# Nanobody design against a D-Ala-D-Ala carboxypeptidase family metallohydrolase

Target, from Pseudomonadota: MSERISPHFRRGEFACSCGCGFDTVDHGTLEILEATREHFGVPVTVTSGCRCPEYNARIGGAAHSQHKVSRAADIQVKGVDPDEVHDWIDANFPFVSLGRYDTFTHVDTRSDGPARWDG

Starting nanobody, numbered sequentially like the target: QVQLQESGGGLVQAGGSLRLSCAASGTIFSDDDMGWYRQAPGKEREFVATIKDDSIIKYADSVKGRFTISRDNAKNTVYLQMNSLKPEDTAVYYCAVALNRRGFRLYWGQGTQVTVSS

Here is the predicted structure of the unmutated complex.
């Protein structure tokens, strides 16, 4: 079991899917995920956390992806529509960046935000 | 390090007004977000308003048209003018600052009580 870094999350949940070991997460991003977990009261799955440059390029990620700098997470909330997750974070943390996707919600703490887009 | 101190809370009758202030210690830039949240007894803390660059402002739907956020960058202070107050506005109001130059950090004040009686 990886190190617990907040009440509901462990470091390993943010690890790059390629297995390179990149597993850091910005403290502020983690705070938004914790607030989301506390609000919905059900498990939050991090479907994508960190992406190293090579992995990001391989899967077609954006060149300036915030996953490359530990500021982003793609999440699913158990039993909750991704649009509902997106809308709640938008209403409660309008200063973070959000991407709306069919099967997950992208959240990031980019310094030049807030950005909003549809994936 | 940022420390936040709210003031201006109190008891007011429905339809009345209050002005909250929050003074920040530490370095805050005009493009850092300053804002307000509130928490009623037995409820979650909820967003009220935020301001960035003196002109980029967002309000919760429940307070639009009644509350006005503003800031004085020279004093590192954010204000919340609350008009047409309702019993539903009763809550502890918290000042917040979101810094993002060296990682995202959200700072909270201690809170000030607002009670709106009918």

Every structure and binding outcome here was computed, not measured.

## CDR1, CDR2 and CDR3 around the target's Phe95

Round 1 put glutamine in place of Asp33 in the binder's CDR1 and phenylalanine in place of Gly103 in CDR3. The modelled interaction got much weaker. Asp33 had rested against the target's Phe95, while Gly103 had only grazed its Asp26 and Arg71. The variant had no reliable pose, so neither swap could be singled out.

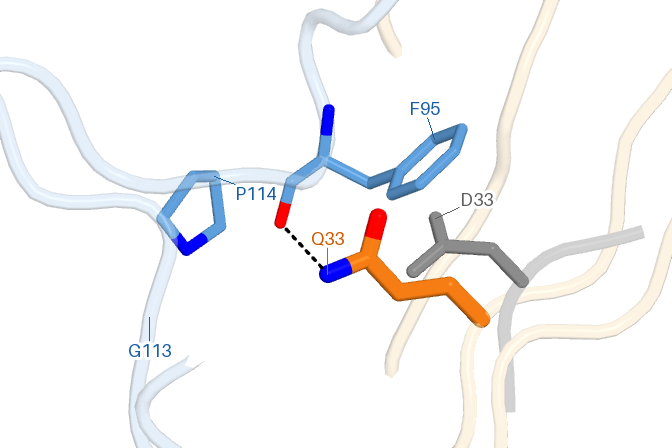
Glutamine (orange) in place of Asp33 (gray), with the target's Phe95, Gly113 and Pro114 in blue. The close-ups each come from a single predicted structure, whose polar contacts are dashed; the text goes by what most predictions agree on, which may be fewer bonds.

In round 2, glutamate in place of Asp33 and serine in place of Lys52 in CDR2 were predicted to impair binding severely. No dependable complex emerged. Glutamate kept the charge beside the target's Phe95 but added length, and serine was probably too short for Lys52's hydrogen bond to the backbone of the target's Gly113.

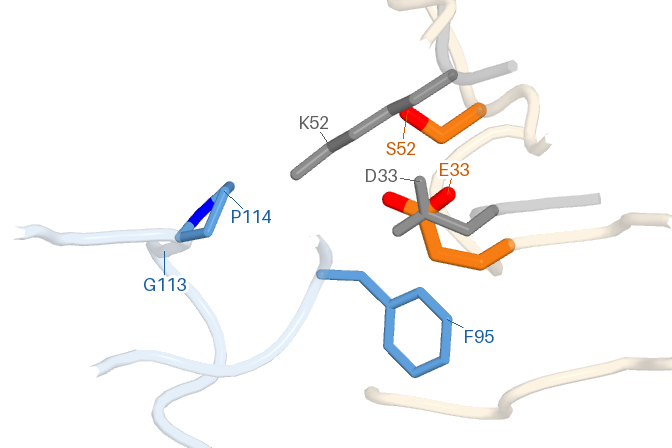
Glutamate in place of Asp33 and serine in place of Lys52, with the target's Phe95, Gly113 and Pro114.

Round 3, with arginine in place of Lys58 in CDR2 and isoleucine in place of Phe104 in CDR3, ranked worse. Lys58 had lain against the target's Pro94; arginine formed a salt bridge with its Asp90 but approached its like-charged Arg116. Isoleucine touched the target's Phe95, Val96 and Thr109, yet lacked Phe104's backbone hydrogen bonds to Asp26 and Gly28 and its packing on Gly28. The lost anchoring or the charge repulsion may have outweighed the new bridge.

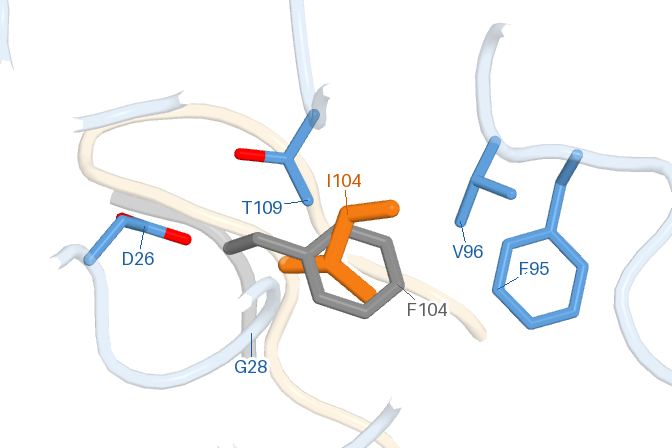
Isoleucine in place of Phe104, with the target's Asp26, Gly28, Phe95, Val96 and Thr109.

Round 4 tried proline in place of Arg102 and histidine in place of Arg105, both in CDR3. Predicted binding weakened sharply. Arg102 had hardly reached the target's Arg71, whereas Arg105 had leaned on its helical His27. The variant could not be placed with confidence; proline's backbone restriction or histidine's shorter reach might have been responsible.

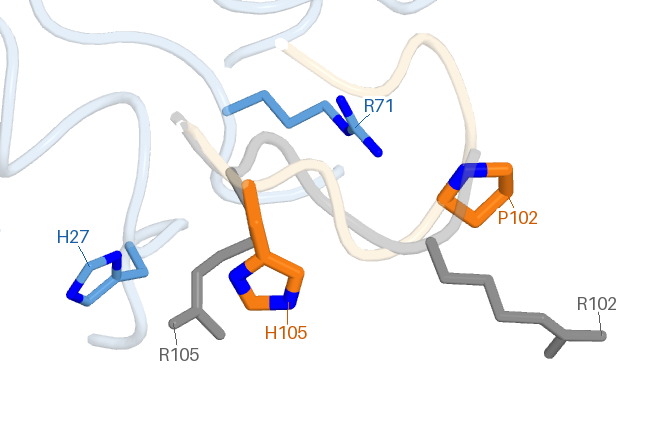
Proline in place of Arg102 and histidine in place of Arg105, overlaid on the parent's pose with the target's His27 and Arg71.

With aspartate in place of Lys58 and glutamine in place of Arg102, round 5 ranked far worse. Its binding geometry was unresolved. Aspartate offered less carbon chain than lysine to lay against the target's Pro94, and may have been repelled by its Asp90. Arg102's faint contact explained little.

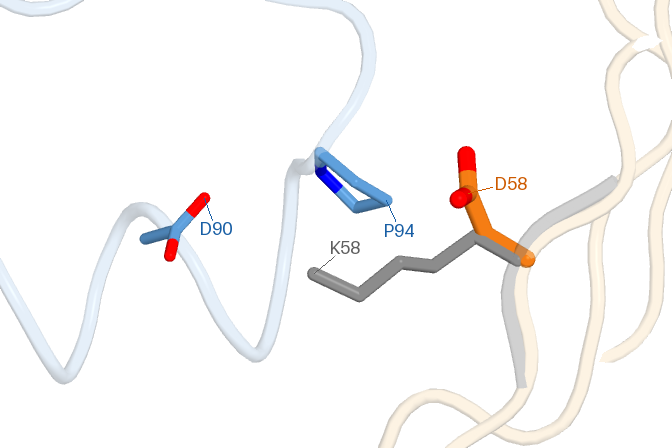
Aspartate in place of Lys58, overlaid on the parent's pose with the target's Asp90 and Pro94.

## CDR3 along the target's Asp26, Arg71 and Phe95

Round 6 introduced serine in place of Gly103 and methionine in place of Leu106, which was predicted to weaken binding greatly. Leu106 had packed against the target's Phe95, and the variant found no convincing pose. Even these mild swaps could have mattered, since glycine permits unusual backbone turns and methionine is more flexible than leucine.

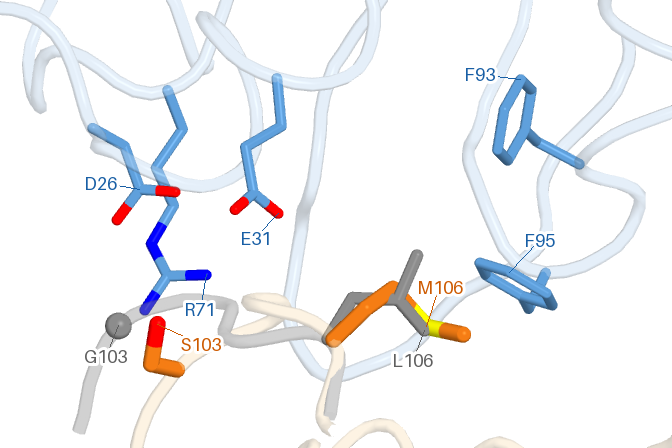
Serine in place of Gly103 and methionine in place of Leu106, overlaid on the parent's pose with the target's Asp26, Arg71 and Phe95.

Serine in place of Arg105 and tyrosine in place of Leu106 made the modelled interaction much weaker in round 7. No trustworthy pose remained. Serine probably could not replace arginine's long side chain against the target's His27, and tyrosine may have fitted poorly beside its Phe95.

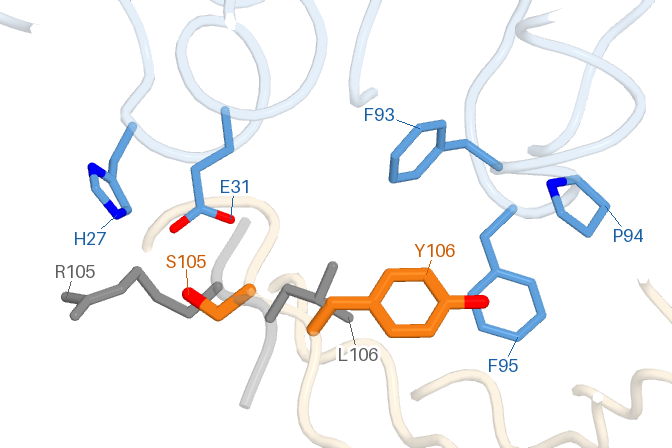
Serine in place of Arg105 and tyrosine in place of Leu106, with the target's His27, Phe93 and Phe95.

Round 8 made one swap, arginine in place of Asn100, and ranked far worse. Asn100 had hydrogen-bonded to the target's Arg71 and the backbone of Thr109 and Arg110, while touching Ser111. Arginine gave no settled complex. A long, positive side chain plausibly suited this site poorly because the target already had arginines there.

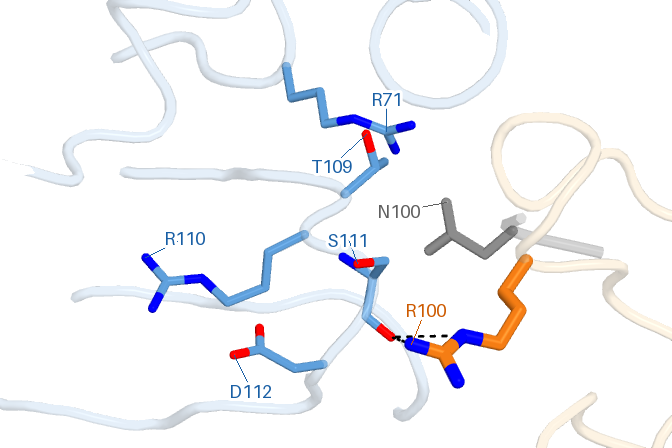
Arginine in place of Asn100, with the target's Arg71, Thr109, Arg110 and Ser111.

For round 9, arginine in place of Leu99 and aspartate in place of Gly103 were predicted to impair binding heavily. Leu99 had made no consistent target contact and Gly103 very little, so lost contacts did not explain the uncertain pose. Either swap might have altered the shape of CDR3.

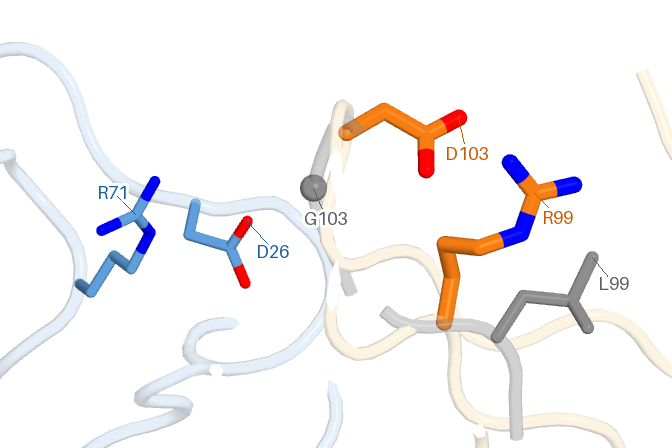
Arginine in place of Leu99 and aspartate in place of Gly103, with the target's Asp26 and Arg71.

Round 10 combined arginine in place of Asn100 with arginine in place of Gly103. The modelled interaction became far weaker, with no reliable pose. Both positions had bordered the target's Arg71, making repulsion plausible. Arg100 alone had already caused a large drop, so little could be learned about position 103.

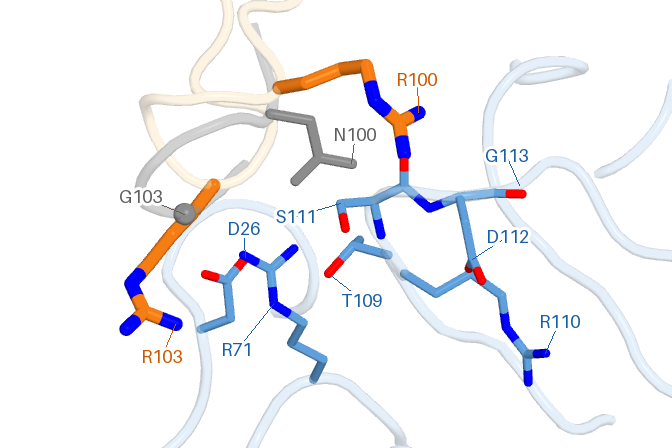
Arginine in place of both Asn100 and Gly103, overlaid on the parent's pose with the target's Asp26, Arg71 and Arg110.

## CDR2 and CDR3 facing the target's Pro94 and Phe95

Round 11 put leucine in place of Thr50 in CDR2 and phenylalanine in place of Asn100 in CDR3. The pair was predicted to strengthen binding and entered the parent sequence. Thr50 had only brushed the target's Pro94 and Phe95, whereas leucine packed against Phe95. Phe100 gave up the hydrogen bonds to the target's Thr109 and Arg110, but bonded to Arg71 through its own backbone and contacted Phe95 and Ser111.

Elsewhere, the binder's Phe104 gained contact with the target's Ile32, and Lys52 lost its bond to Gly113. Fuller nonpolar cover of Phe95 seemed to outweigh the lost hydrogen bonds, though neither swap was tested alone.

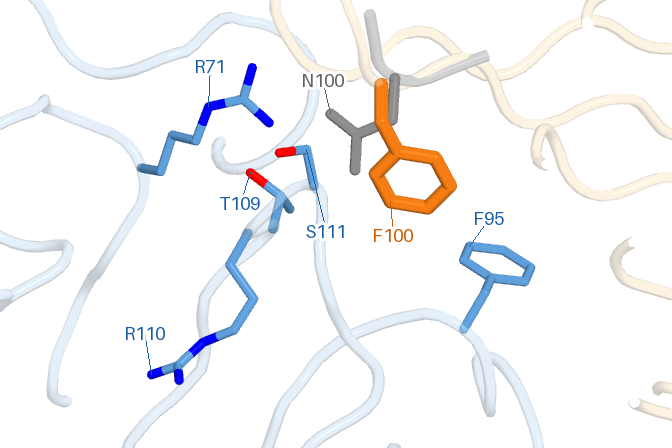
Phenylalanine in place of Asn100, with the target's Arg71, Phe95, Thr109, Arg110 and Ser111.

In round 12, threonine in place of Leu106 ranked far worse than the new parent sequence. Leucine had sat against the target's Phe95, and threonine yielded no credible pose. Together with the paired methionine and tyrosine swaps, this suggested that the site needed leucine's shape as well as its nonpolar character.

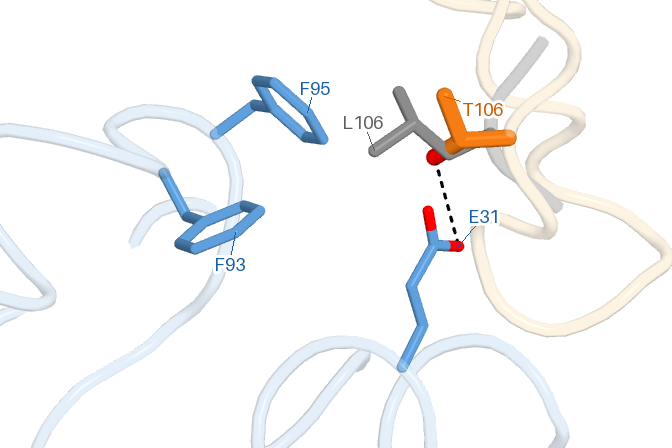
Threonine in place of Leu106, with the target's Glu31, Phe93 and Phe95.

Round 13 used aspartate in place of Leu50 and leucine in place of Phe100. Predicted binding weakened drastically. Both original side chains had covered the target's Phe95, and the variant could not be positioned reliably. Burying a charge against that ring, losing the aromatic partner at position 100, or both could have caused the drop.

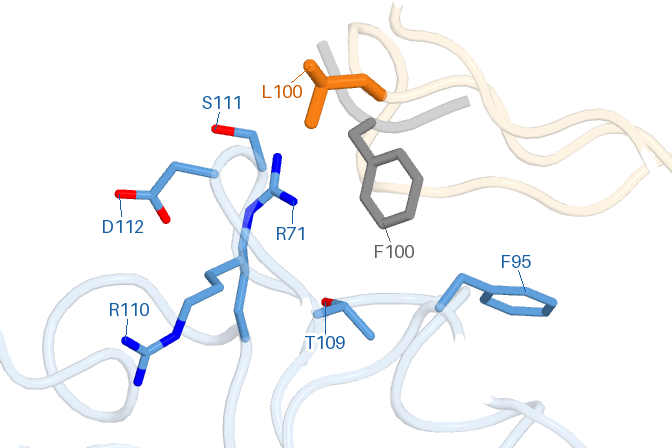
Leucine in place of Phe100, overlaid on the parent's pose with the target's Arg71, Phe95 and Ser111.

With tyrosine in place of Phe29 in CDR1 and valine in place of Leu50, the modelled interaction got stronger in round 14. Both swaps joined the parent sequence. Neither residue at position 29 contacted the target consistently, and valine merely skimmed its Pro94 and Phe95, making less contact than leucine. The contacts did not explain the gain, but close packing from position 50 appeared dispensable.

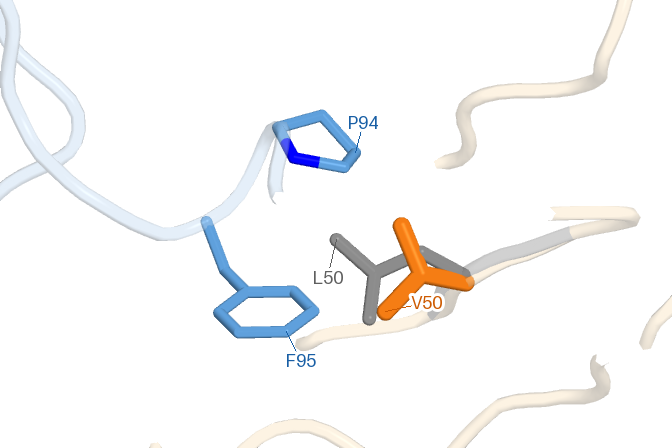
Valine in place of Leu50, with the target's Pro94 and Phe95.

## The end of CDR3 between the target's Gly28 and Phe95

Round 15, with glutamine in place of Gly103 and methionine in place of Phe104, was predicted to impair binding greatly. Beside the lightly engaged Gly103, Phe104 had made backbone hydrogen bonds to the target's Asp26 and Gly28 and nestled among Gly28, Ile32, Phe95, Val96 and Thr109. The variant's pose was indeterminate. Methionine may have filled that pocket less well than a flat ring, or glutamine may have distorted the loop.

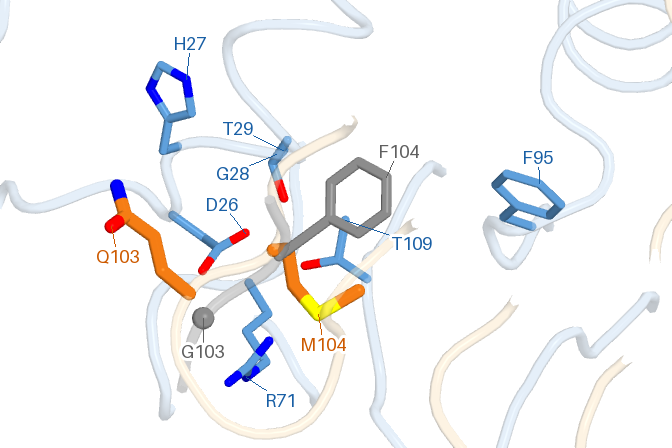
Glutamine in place of Gly103 and methionine in place of Phe104, with the target's Asp26, Gly28, Arg71, Phe95 and Thr109.

Asparagine in place of Phe104 and lysine in place of Leu106 ranked far worse in round 16. Phe104 had occupied its largely nonpolar pocket, and Leu106 by then touched both Phe93 and Phe95 of the target. No dependable complex formed, probably because polar and charged groups were costly to bury there.

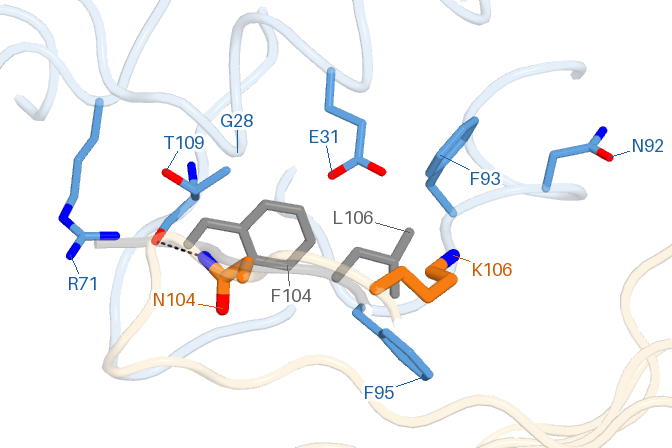
Asparagine in place of Phe104 and lysine in place of Leu106, with the target's Gly28, Phe93, Phe95 and Thr109.

## CDR2 and CDR1 around the interface edge

Round 17 put threonine in place of Ile56 in CDR2. It was predicted to improve binding and was carried into the parent sequence. Neither side chain made lasting contact with the target, so the contacts offered no explanation.

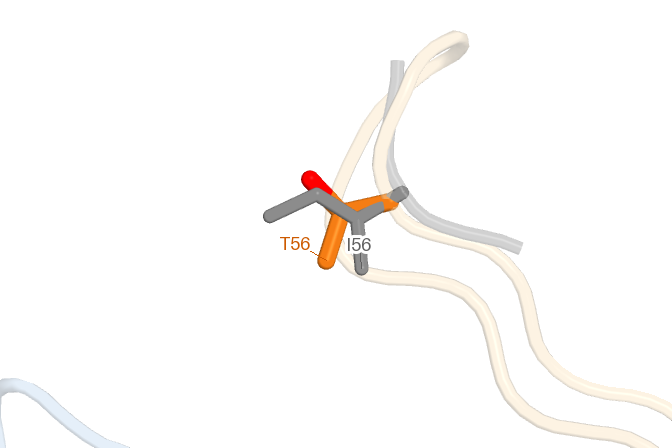
Threonine in place of Ile56, with no target residue near enough to draw.

In round 18, leucine in place of Asp33 in CDR1 made the modelled interaction much weaker. Aspartate by then only grazed the target's Phe95. Leucine packed against it, but the binder's Phe100 lost that ring and Leu106 lost both Phe93 and Phe95. The new contact apparently displaced more valuable ones. Glutamine and glutamate, though tested with other swaps, also fitted the idea that position 33 had little spare room.

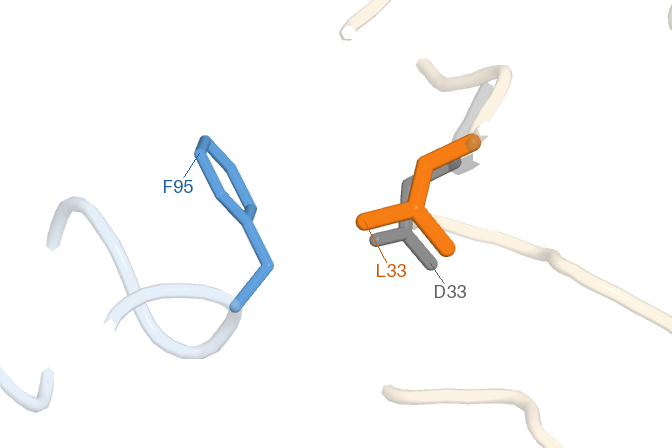
Leucine in place of Asp33, with the target's Phe95.

## The resulting interface

The best design, from round 17, carried Tyr29, Val50, Thr56 and Phe100. It ranked far better than the start, and its interface was predicted with confidence.

Final nanobody: QVQLQESGGGLVQAGGSLRLSCAASGTIYSDDDMGWYRQAPGKEREFVAVIKDDSTIKYADSVKGRFTISRDNAKNTVYLQMNSLKPEDTAVYYCAVALFRRGFRLYWGQGTQVTVSS

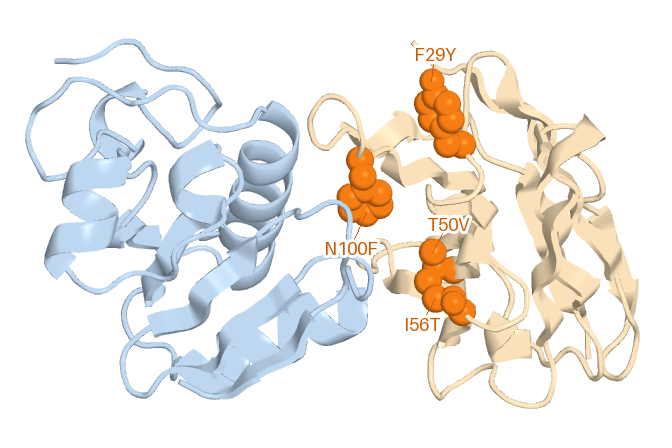
The whole final complex, with the target pale blue, the binder pale orange and the changed side chains as orange spheres.

The predictions favored nonpolar cover of the target's Phe95 loop by the binder's Ala98, Phe100, Phe104 and Leu106. Position 100 did best with an aromatic ring, and 106 with leucine. Phenylalanine suited 104, reaching toward the target's Ile32 and Val96 while its backbone bonded to Asp26 and Gly28.

Around this core, the binder's Arg105 formed a salt bridge with the target's Asp26 and leaned on His27, and Lys58 lay against Pro94. In the framework, which was never varied, Tyr37 hydrogen-bonded to the backbone of the target's Asn92, Glu44 bonded to His39, and Phe47 contacted Asn92 and Pro94. The favored design also had a small nonpolar valine at 50 and threonine at 56.

The predictions argued against arginine at 100, extra bulk at 33, and polar or charged side chains at 104 and 106. They also favored keeping Gly103, although its replacements were only tested alongside other swaps. An added contact with Phe95 appeared worthwhile only if the existing CDR3 packing survived.